# Nanobody mutations at a strand-and-loop surface of FliW

The surface covered by the binder comprised the target's N-terminal strand, a partly hydrophobic loop and neighbouring strands bearing polar and charged side chains. The target was the flagellar assembly factor FliW from a Candidatus Pacearchaeota archaeon, possibly a single domain of it, and the binder was a 115-residue nanobody. All structures and binding outcomes described here were computed, and none came from an assay.

Target sequence: MKVIGFNFNKVSIEKKTEDFKEIKVNAPSIDIRDIKQVKSPVFSMKEDVFEVKFTYSVKYLPDIAEVSLAGSMLLVVDQKVSKELAKEWKNKKVPAEQRLFILNIIVRKATLKAIELEDELNLPTHIHIPTIKEIKDQE

Starting nanobody sequence: EVQLVESGGGLVQTGDSLRLSCAASGSDLSNSVMAWFRQAPGKQRELVARVHTPSDIYYADFAKVRFTISRDTAKQTVYLQMSSLRPEDTAVYYCAVFFQAKTYWGQGTQVTVSS

Folding the sequences together gives this model.
Amino acid sequence: MKVIGFNFNKVSIEKKTEDFKEIKVNAPSIDIRDIKQVKSPVFSMKEDVFEVKFTYSVKYLPDIAEVSLAGSMLLVVDQKVSKELAKEWKNKKVPAEQRLFILNIIVRKATLKAIELEDELNLPTHIHIPTIKEIKDQE
Amino acid sequence: EVQLVESGGGLVQTGDSLRLSCAASGSDLSNSVMAWFRQAPGKQRELVARVHTPSDIYYADFAKVRFTISRDTAKQTVYLQMSSLRPEDTAVYYCAVFFQAKTYWGQGTQVTVSS
Repeated sequence: MKVIGFNFNKVSIEKKTEDFKEIKVNAPSIDIRDIKQVKSPVFSMKEDVFEVKFTYSVKYLPDIAEVSLAGSMLLVVDQKVSKELAKEWKNKKVPAEQRLFILNIIVRKATLKAIELEDELNLPTHIHIPTIKEIKDQE
Repeated sequence: EVQLVESGGGLVQTGDSLRLSCAASGSDLSNSVMAWFRQAPGKQRELVARVHTPSDIYYADFAKVRFTISRDTAKQTVYLQMSSLRPEDTAVYYCAVFFQAKTYWGQGTQVTVSS
């Protein structure tokens, strides 16, 4: 299974208040919205292509801010995986192995984009970024 | 909208080399698959080669030895270097791009190889 495209179509952050004393950031919410096969003569008969649509959101409580990302990825799969994906998606399910692969692609790309947006609006990042606590003398 | 313009076709002799270019415009295509197809008279359009990244390239069997696909992402251009051309390579060569689940086509450029 190989990724040949990844694109956001919604990149949104809103800071709803500047005046907050306490802030809690939840774990990101990730949703696979749609999976469908795409036909193209660019790929061989042994390959099938799927478009996977997704969302990624981060909420800052209480109602302080929200990151909202949406996009799609393009996957090239063999025919065995293709049949499994198409079959399971009829029931809005994704087989565990393919689901893990898809979620990790989303997390890798969306975490970086979300952190960039959070930093732009001076929010604490939803993923811990380590702090240098001391500097040692140069030798 | 994605637009594709091929160039570099022409009349050449058996054994010659030719470089085709395809300039793409209308979108940022850094997340795309670019390809060359050809269609000889009376035949179906067939894939020659495709490129996603420099490490993700596919060639049709007839093209593996004599043809090289490459892309310049900054210029949004895909190339087809054809060497040791033969009369059976005579065809209209089409640029194609697979981008955001759609396939876009150029108008084609004629390549004619004389004996």

Residues were numbered sequentially along each chain, without an antibody numbering scheme. Each trial was compared with the parent sequence, meaning the best design up to that point. Mutations always refer to the binder.

## Trial 1: H52Y/Y59H

The predicted effect of H52Y/Y59H, both in CDR2, was to reduce binding. Binder His52 had rested against target Ile4 and hydrogen-bonded to its backbone. Tyrosine extended the contact to Gly5 but lost that bond, and binder Phe98 also left Ile4. Position 59 made no steady contact with either side chain. These losses may have outweighed the broader ring, and the parent sequence was retained.

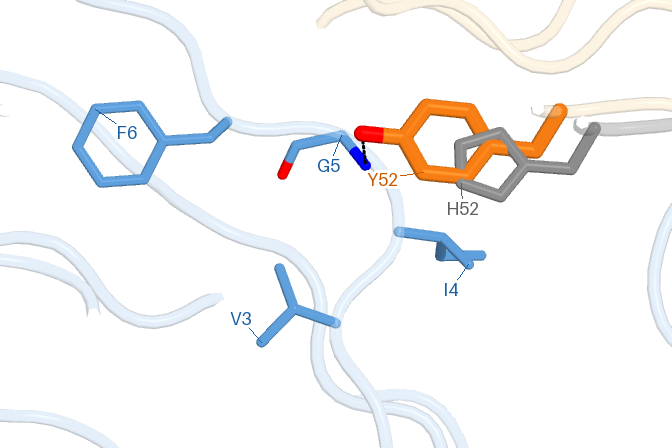
H52Y beside target Val3, Ile4, Gly5 and Phe6, with the old side chain in gray, the new one in orange and target residues in blue. Dashes in these pictures mark polar contacts in a single prediction; some don't hold up in repeat predictions, and the text doesn't count them.

## Trial 2: H52Y/F98Y

Our model estimated that H52Y/F98Y boosted binding. Tyr52 again gave up the backbone bond, this time lying along target Val3, Ile4 and Gly5. In CDR3, Tyr98 had a narrower footprint than phenylalanine but stayed against target Ser40, Phe43 and Leu74. Binder Asn31 gained a backbone-to-backbone hydrogen bond with target Phe6 and a hydrogen bond to Lys109. The contrast with trial 1 suggested a contribution from Tyr98, although it was not tested alone. Both mutations were carried forward.

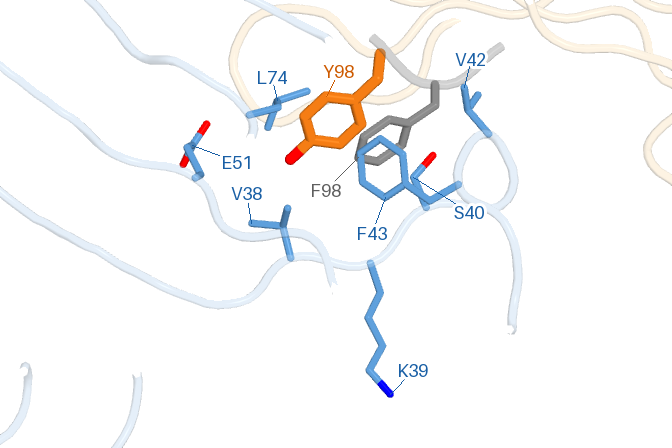
F98Y among target Val38, Ser40, Val42, Phe43, Glu51 and Leu74.

## Trial 3: Y59H

Once Y59H was made alone, the predicted interaction remained about as strong as in the parent sequence. Neither side chain touched the target steadily, which made this mutation a less likely cause of the loss in trial 1. Tyr59 was kept.

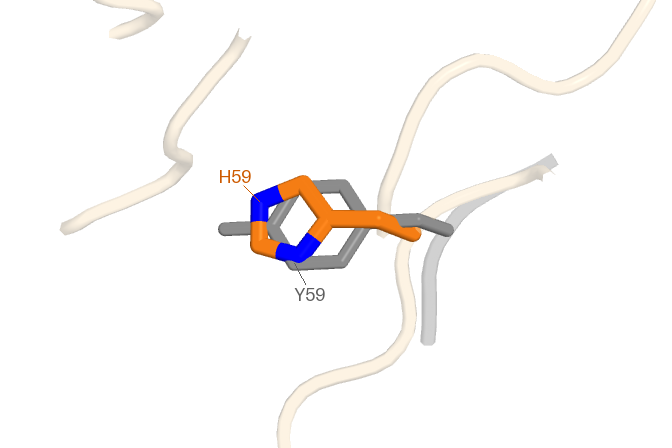
Y59H, with no target residue close enough to be drawn.

## Trial 4: D28N

Variant D28N showed essentially no change in computed affinity. Aspartate and asparagine at this CDR1 position both only grazed target Asn7, so the negative charge appeared to matter little. The mutation was not adopted.

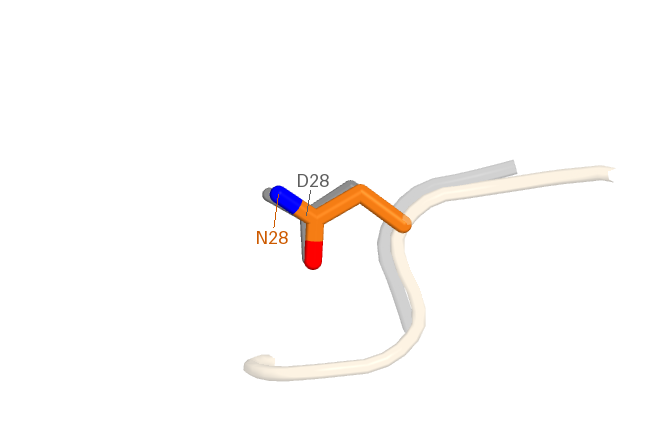
D28N, with no target residue near enough to appear.

## Trial 5: Q100L/A101S

Our model suggested that Q100L/A101S, in CDR3, enhanced recognition of the target. Binder Gln100 had only brushed target Phe8 and Asn9, whereas leucine settled against Asn7 and Asn9. Ala101 had scarcely reached target Glu51, but serine hydrogen-bonded to it through both side chain and backbone. A small hydroxyl is a natural partner for a carboxylate, though the gain could not be divided between the mutations. Both entered the parent sequence.

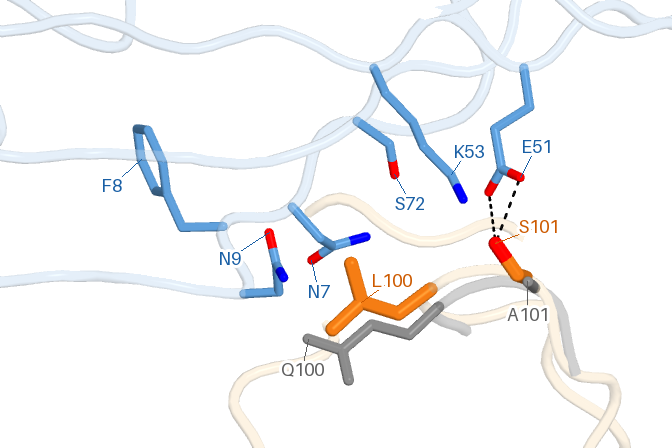
Q100L/A101S with target Asn7, Phe8, Asn9, Glu51, Lys53 and Ser72.

## Trial 6: D28A/Y98L

Under D28A/Y98L, predicted affinity fell sharply. Position 28 remained marginal, and Leu98 touched target Ser40, Phe43 and Leu74 as tyrosine had. Elsewhere the binder gained contact with target Val42 and Phe43, but its Ser32 lost a hydrogen bond to Asn7 and its Leu100 left Asn9. The smaller side chain at 98 may have shifted the binder away from that strand. The parent sequence stood.

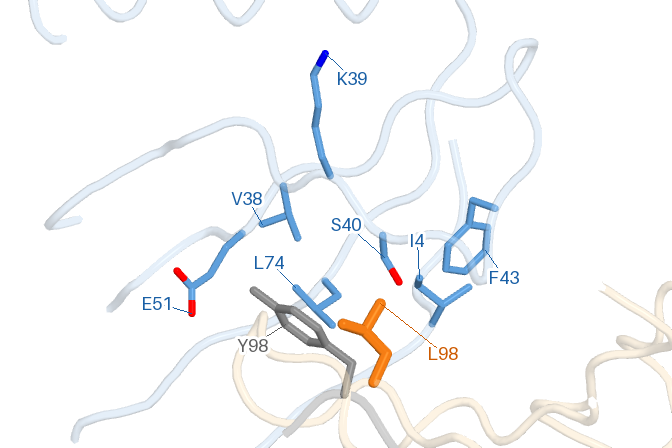
Y98L with target Ile4, Val38, Ser40, Phe43, Glu51 and Leu74.

## Trial 7: D56E/Y98I

What D56E/Y98I did, according to the prediction, was weaken binding. In CDR2, Glu56 preserved the salt bridge that aspartate had made with target Lys2. Ile98 exchanged contact with target Ser40 for Val42, and the backbone of binder Ser101 lost its bond to Glu51. A branched aliphatic side chain was plausibly a poor substitute for the tyrosine ring, and neither mutation was kept.

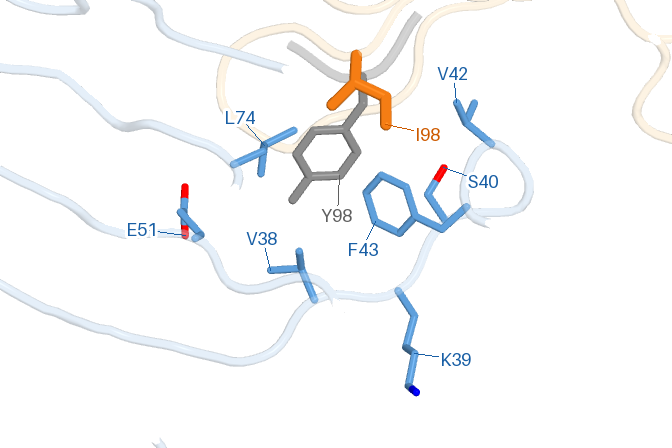
Y98I beside target Val38, Ser40, Val42, Phe43, Glu51 and Leu74.

## Trial 8: Y98F/L100R

Our model estimated that Y98F/L100R diminished binding. Phe98 retained tyrosine's neighbours and added target Val38. Arg100 hydrogen-bonded to the backbone of target Phe8 and stayed against Asn9, but lacked leucine's contact with Asn7. The missing hydroxyl, the lost packing or the cost of partly burying a charge could each have contributed. The parent sequence was unchanged.

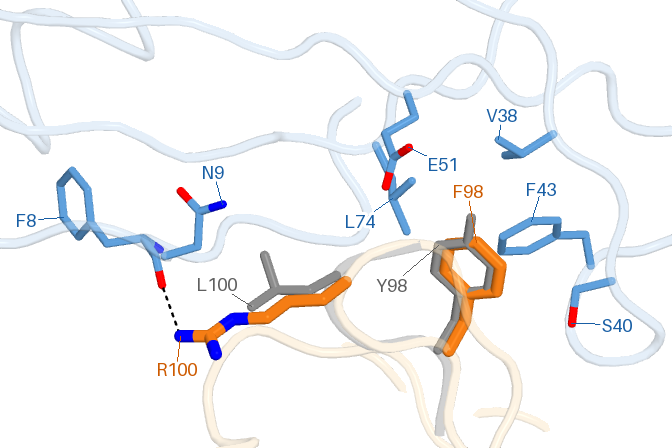
Y98F/L100R with target Phe8, Asn9, Val38, Ser40, Phe43, Glu51 and Leu74.

## Trial 9: V33I

With V33I in place, the modelled interaction was roughly preserved. Like valine, isoleucine at this CDR1 position lay against target Ile4 and Val42, although a backbone-to-backbone bond with Ile4 disappeared. This hydrophobic patch seemed to accept the extra carbon without rewarding it, and Val33 remained.

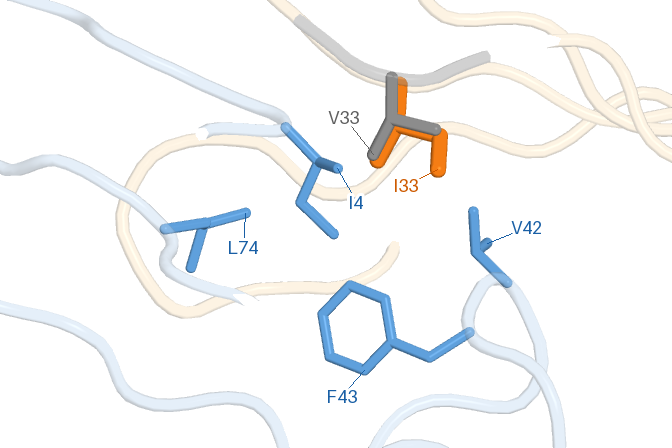
V33I near target Ile4, Val42, Phe43 and Leu74.

## Trial 10: Y52F/S101I

Variant Y52F/S101I showed a loss of computed affinity. Phe52 covered the same stretch as tyrosine, target Val3 to Gly5. Ile101, however, lost serine's hydrogen bonding to target Glu51 and only skimmed Glu51 and Lys53. Placing a nonpolar group beside these charges was the likelier cause, though the mutations were not separated. Both were discarded.

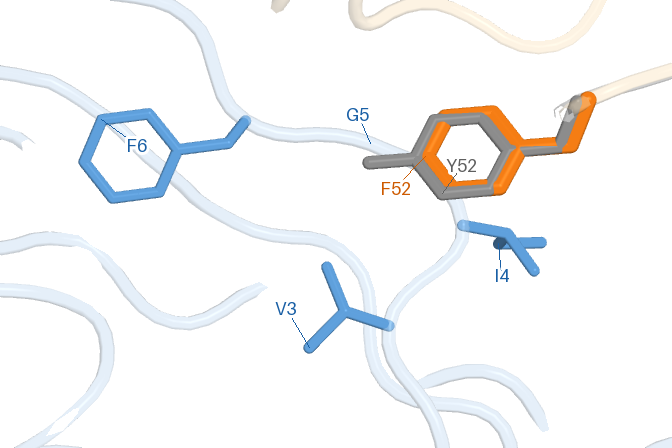
Y52F alongside target Val3, Ile4, Gly5 and Phe6.

## Trial 11: Y98F/S101A

Our model suggested that Y98F/S101A severely hindered recognition. Phe98 kept tyrosine's contacts and added target Val42, while Ala101 no longer bonded to Glu51. Along the target's first strand, binder Asn31 and Tyr52 rearranged their contacts, and Ser32 lost its bond to Asn7. Removing both hydroxyls near Glu51 may have deprived CDR3 of a polar anchor. The parent sequence was retained.

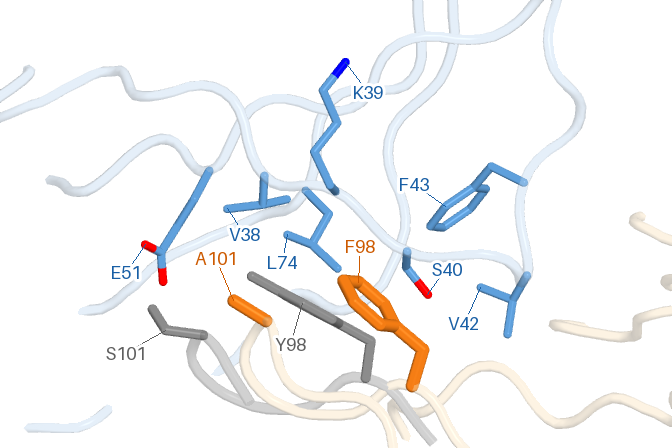
Y98F/S101A with target Val38, Ser40, Val42, Phe43, Glu51 and Leu74.

## Trial 12: S32F

Under S32F, in CDR1, predicted affinity dropped steeply. Serine had hydrogen-bonded to target Asn7, whereas phenylalanine pressed against Gly5, Phe6 and Asn7. Binder Leu100 also lost contact with target Asn9, and Ser101 lost its backbone bond to Glu51. The ring probably crowded a site suited to a small polar residue, disturbing CDR3 as well. Ser32 was kept.

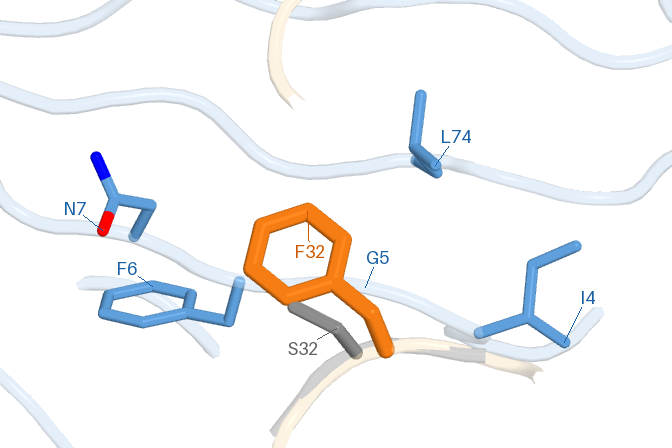
S32F against target Ile4, Gly5, Phe6, Asn7 and Leu74.

## Trial 13: D56L/Y98S

The predicted effect of D56L/Y98S was a large reduction in binding. Leu56 still touched target Lys2 but could not form aspartate's salt bridge. Ser98 hardly reached target Val42, Phe43 and Leu74, and binder Ser101 again lost its backbone bond to Glu51. Both the broken charge pair and the underfilled hydrophobic site were plausible causes, and the variant was set aside.

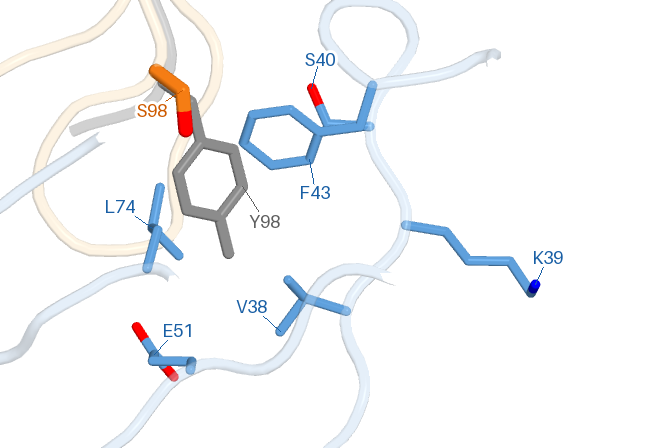
Y98S with target Val38, Ser40, Phe43, Glu51 and Leu74.

## Trial 14: Y58R

Our model estimated that Y58R, in CDR2, strengthened binding. Tyrosine had made no steady contact, whereas arginine formed a salt bridge with target Glu47 and lay against Met45. Binder Leu47 also gained contact with Met45, and Tyr52 left target Val3 but bonded to the Gly5 backbone. Arginine's long stem and charged tip apparently suited this loop well enough to offset the nearby positive charge of target Lys2. The mutation was carried forward.

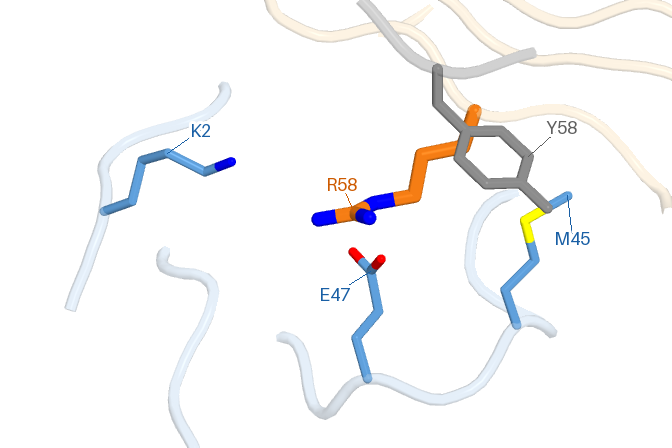
Y58R with target Lys2, Met45 and Glu47.

## Trial 15: R58Y/F99H

Once R58Y/F99H was made, the modelled interaction was weakened. The restored Tyr58 touched target Ser44, but arginine's salt bridge to Glu47 disappeared, as did the contacts of binder positions 47 and 58 with Met45. In CDR3, His99 rested against target Asn7 as phenylalanine had. In light of trial 14, the reversion was the likelier cause, and the parent sequence stood.

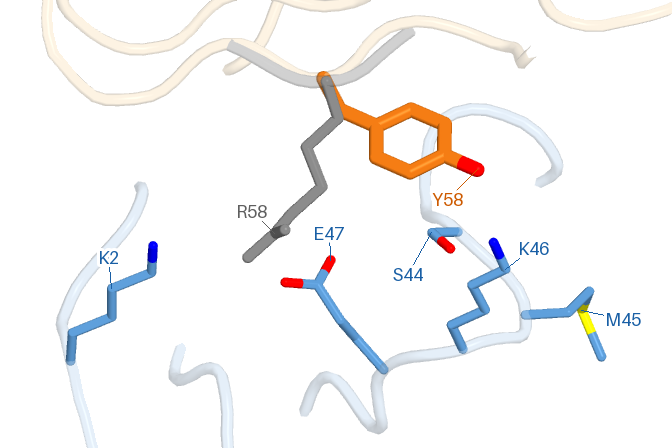
R58Y near target Lys2, Ser44, Met45, Lys46 and Glu47.

## The best design and the preferences of FliW

The best design, from trial 14, carried H52Y/Y58R/F98Y/Q100L/A101S. It was predicted to bind far better than the starting nanobody, and its interface was modelled with confidence.

Final sequence: EVQLVESGGGLVQTGDSLRLSCAASGSDLSNSVMAWFRQAPGKQRELVARVYTPSDIRYADFAKVRFTISRDTAKQTVYLQMSSLRPEDTAVYYCAVYFLSKTYWGQGTQVTVSS

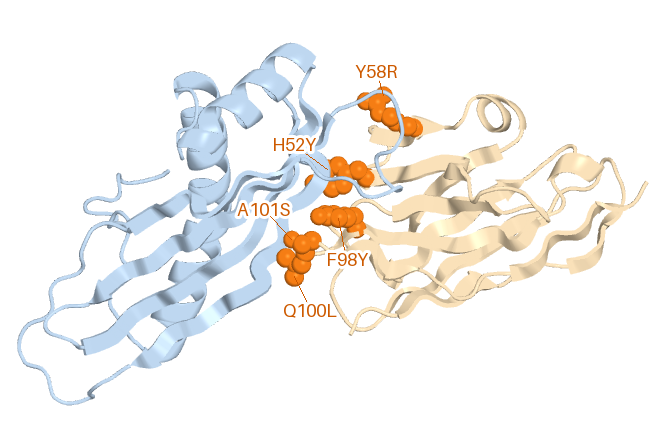
The final complex, with the target in pale blue, the binder in pale orange and side chains that differ from the start as orange spheres.

Along the target's first strand, the predictions favored backbone pairing between binder Asn31 and Phe6, a small polar residue at 32 facing Asn7, and a ring at 52 over Ile4 and Gly5, provided Tyr98 accompanied it. In CDR3 they favored Tyr98, which in the final model both lay against target Phe43 and Leu74 and hydrogen-bonded to Glu51, together with Leu100 beside Asn7 and Asn9, and Ser101 bonded to Glu51.

At the target's loop, binder Val33, Phe37 and Trp105 covered the hydrophobic stretch from Pro41 to Phe43. The favored charges were an acid at binder position 56 for target Lys2, and Arg58 joining Arg50 at target Glu47.

The predictions argued against bulk at 32. They also disfavored replacing Tyr98, placing nonpolar residues at 56 or 101, or putting arginine at 100, although these were only tried in paired mutations. The modest changes tested alone at 28, 33 and 59 made little predicted difference.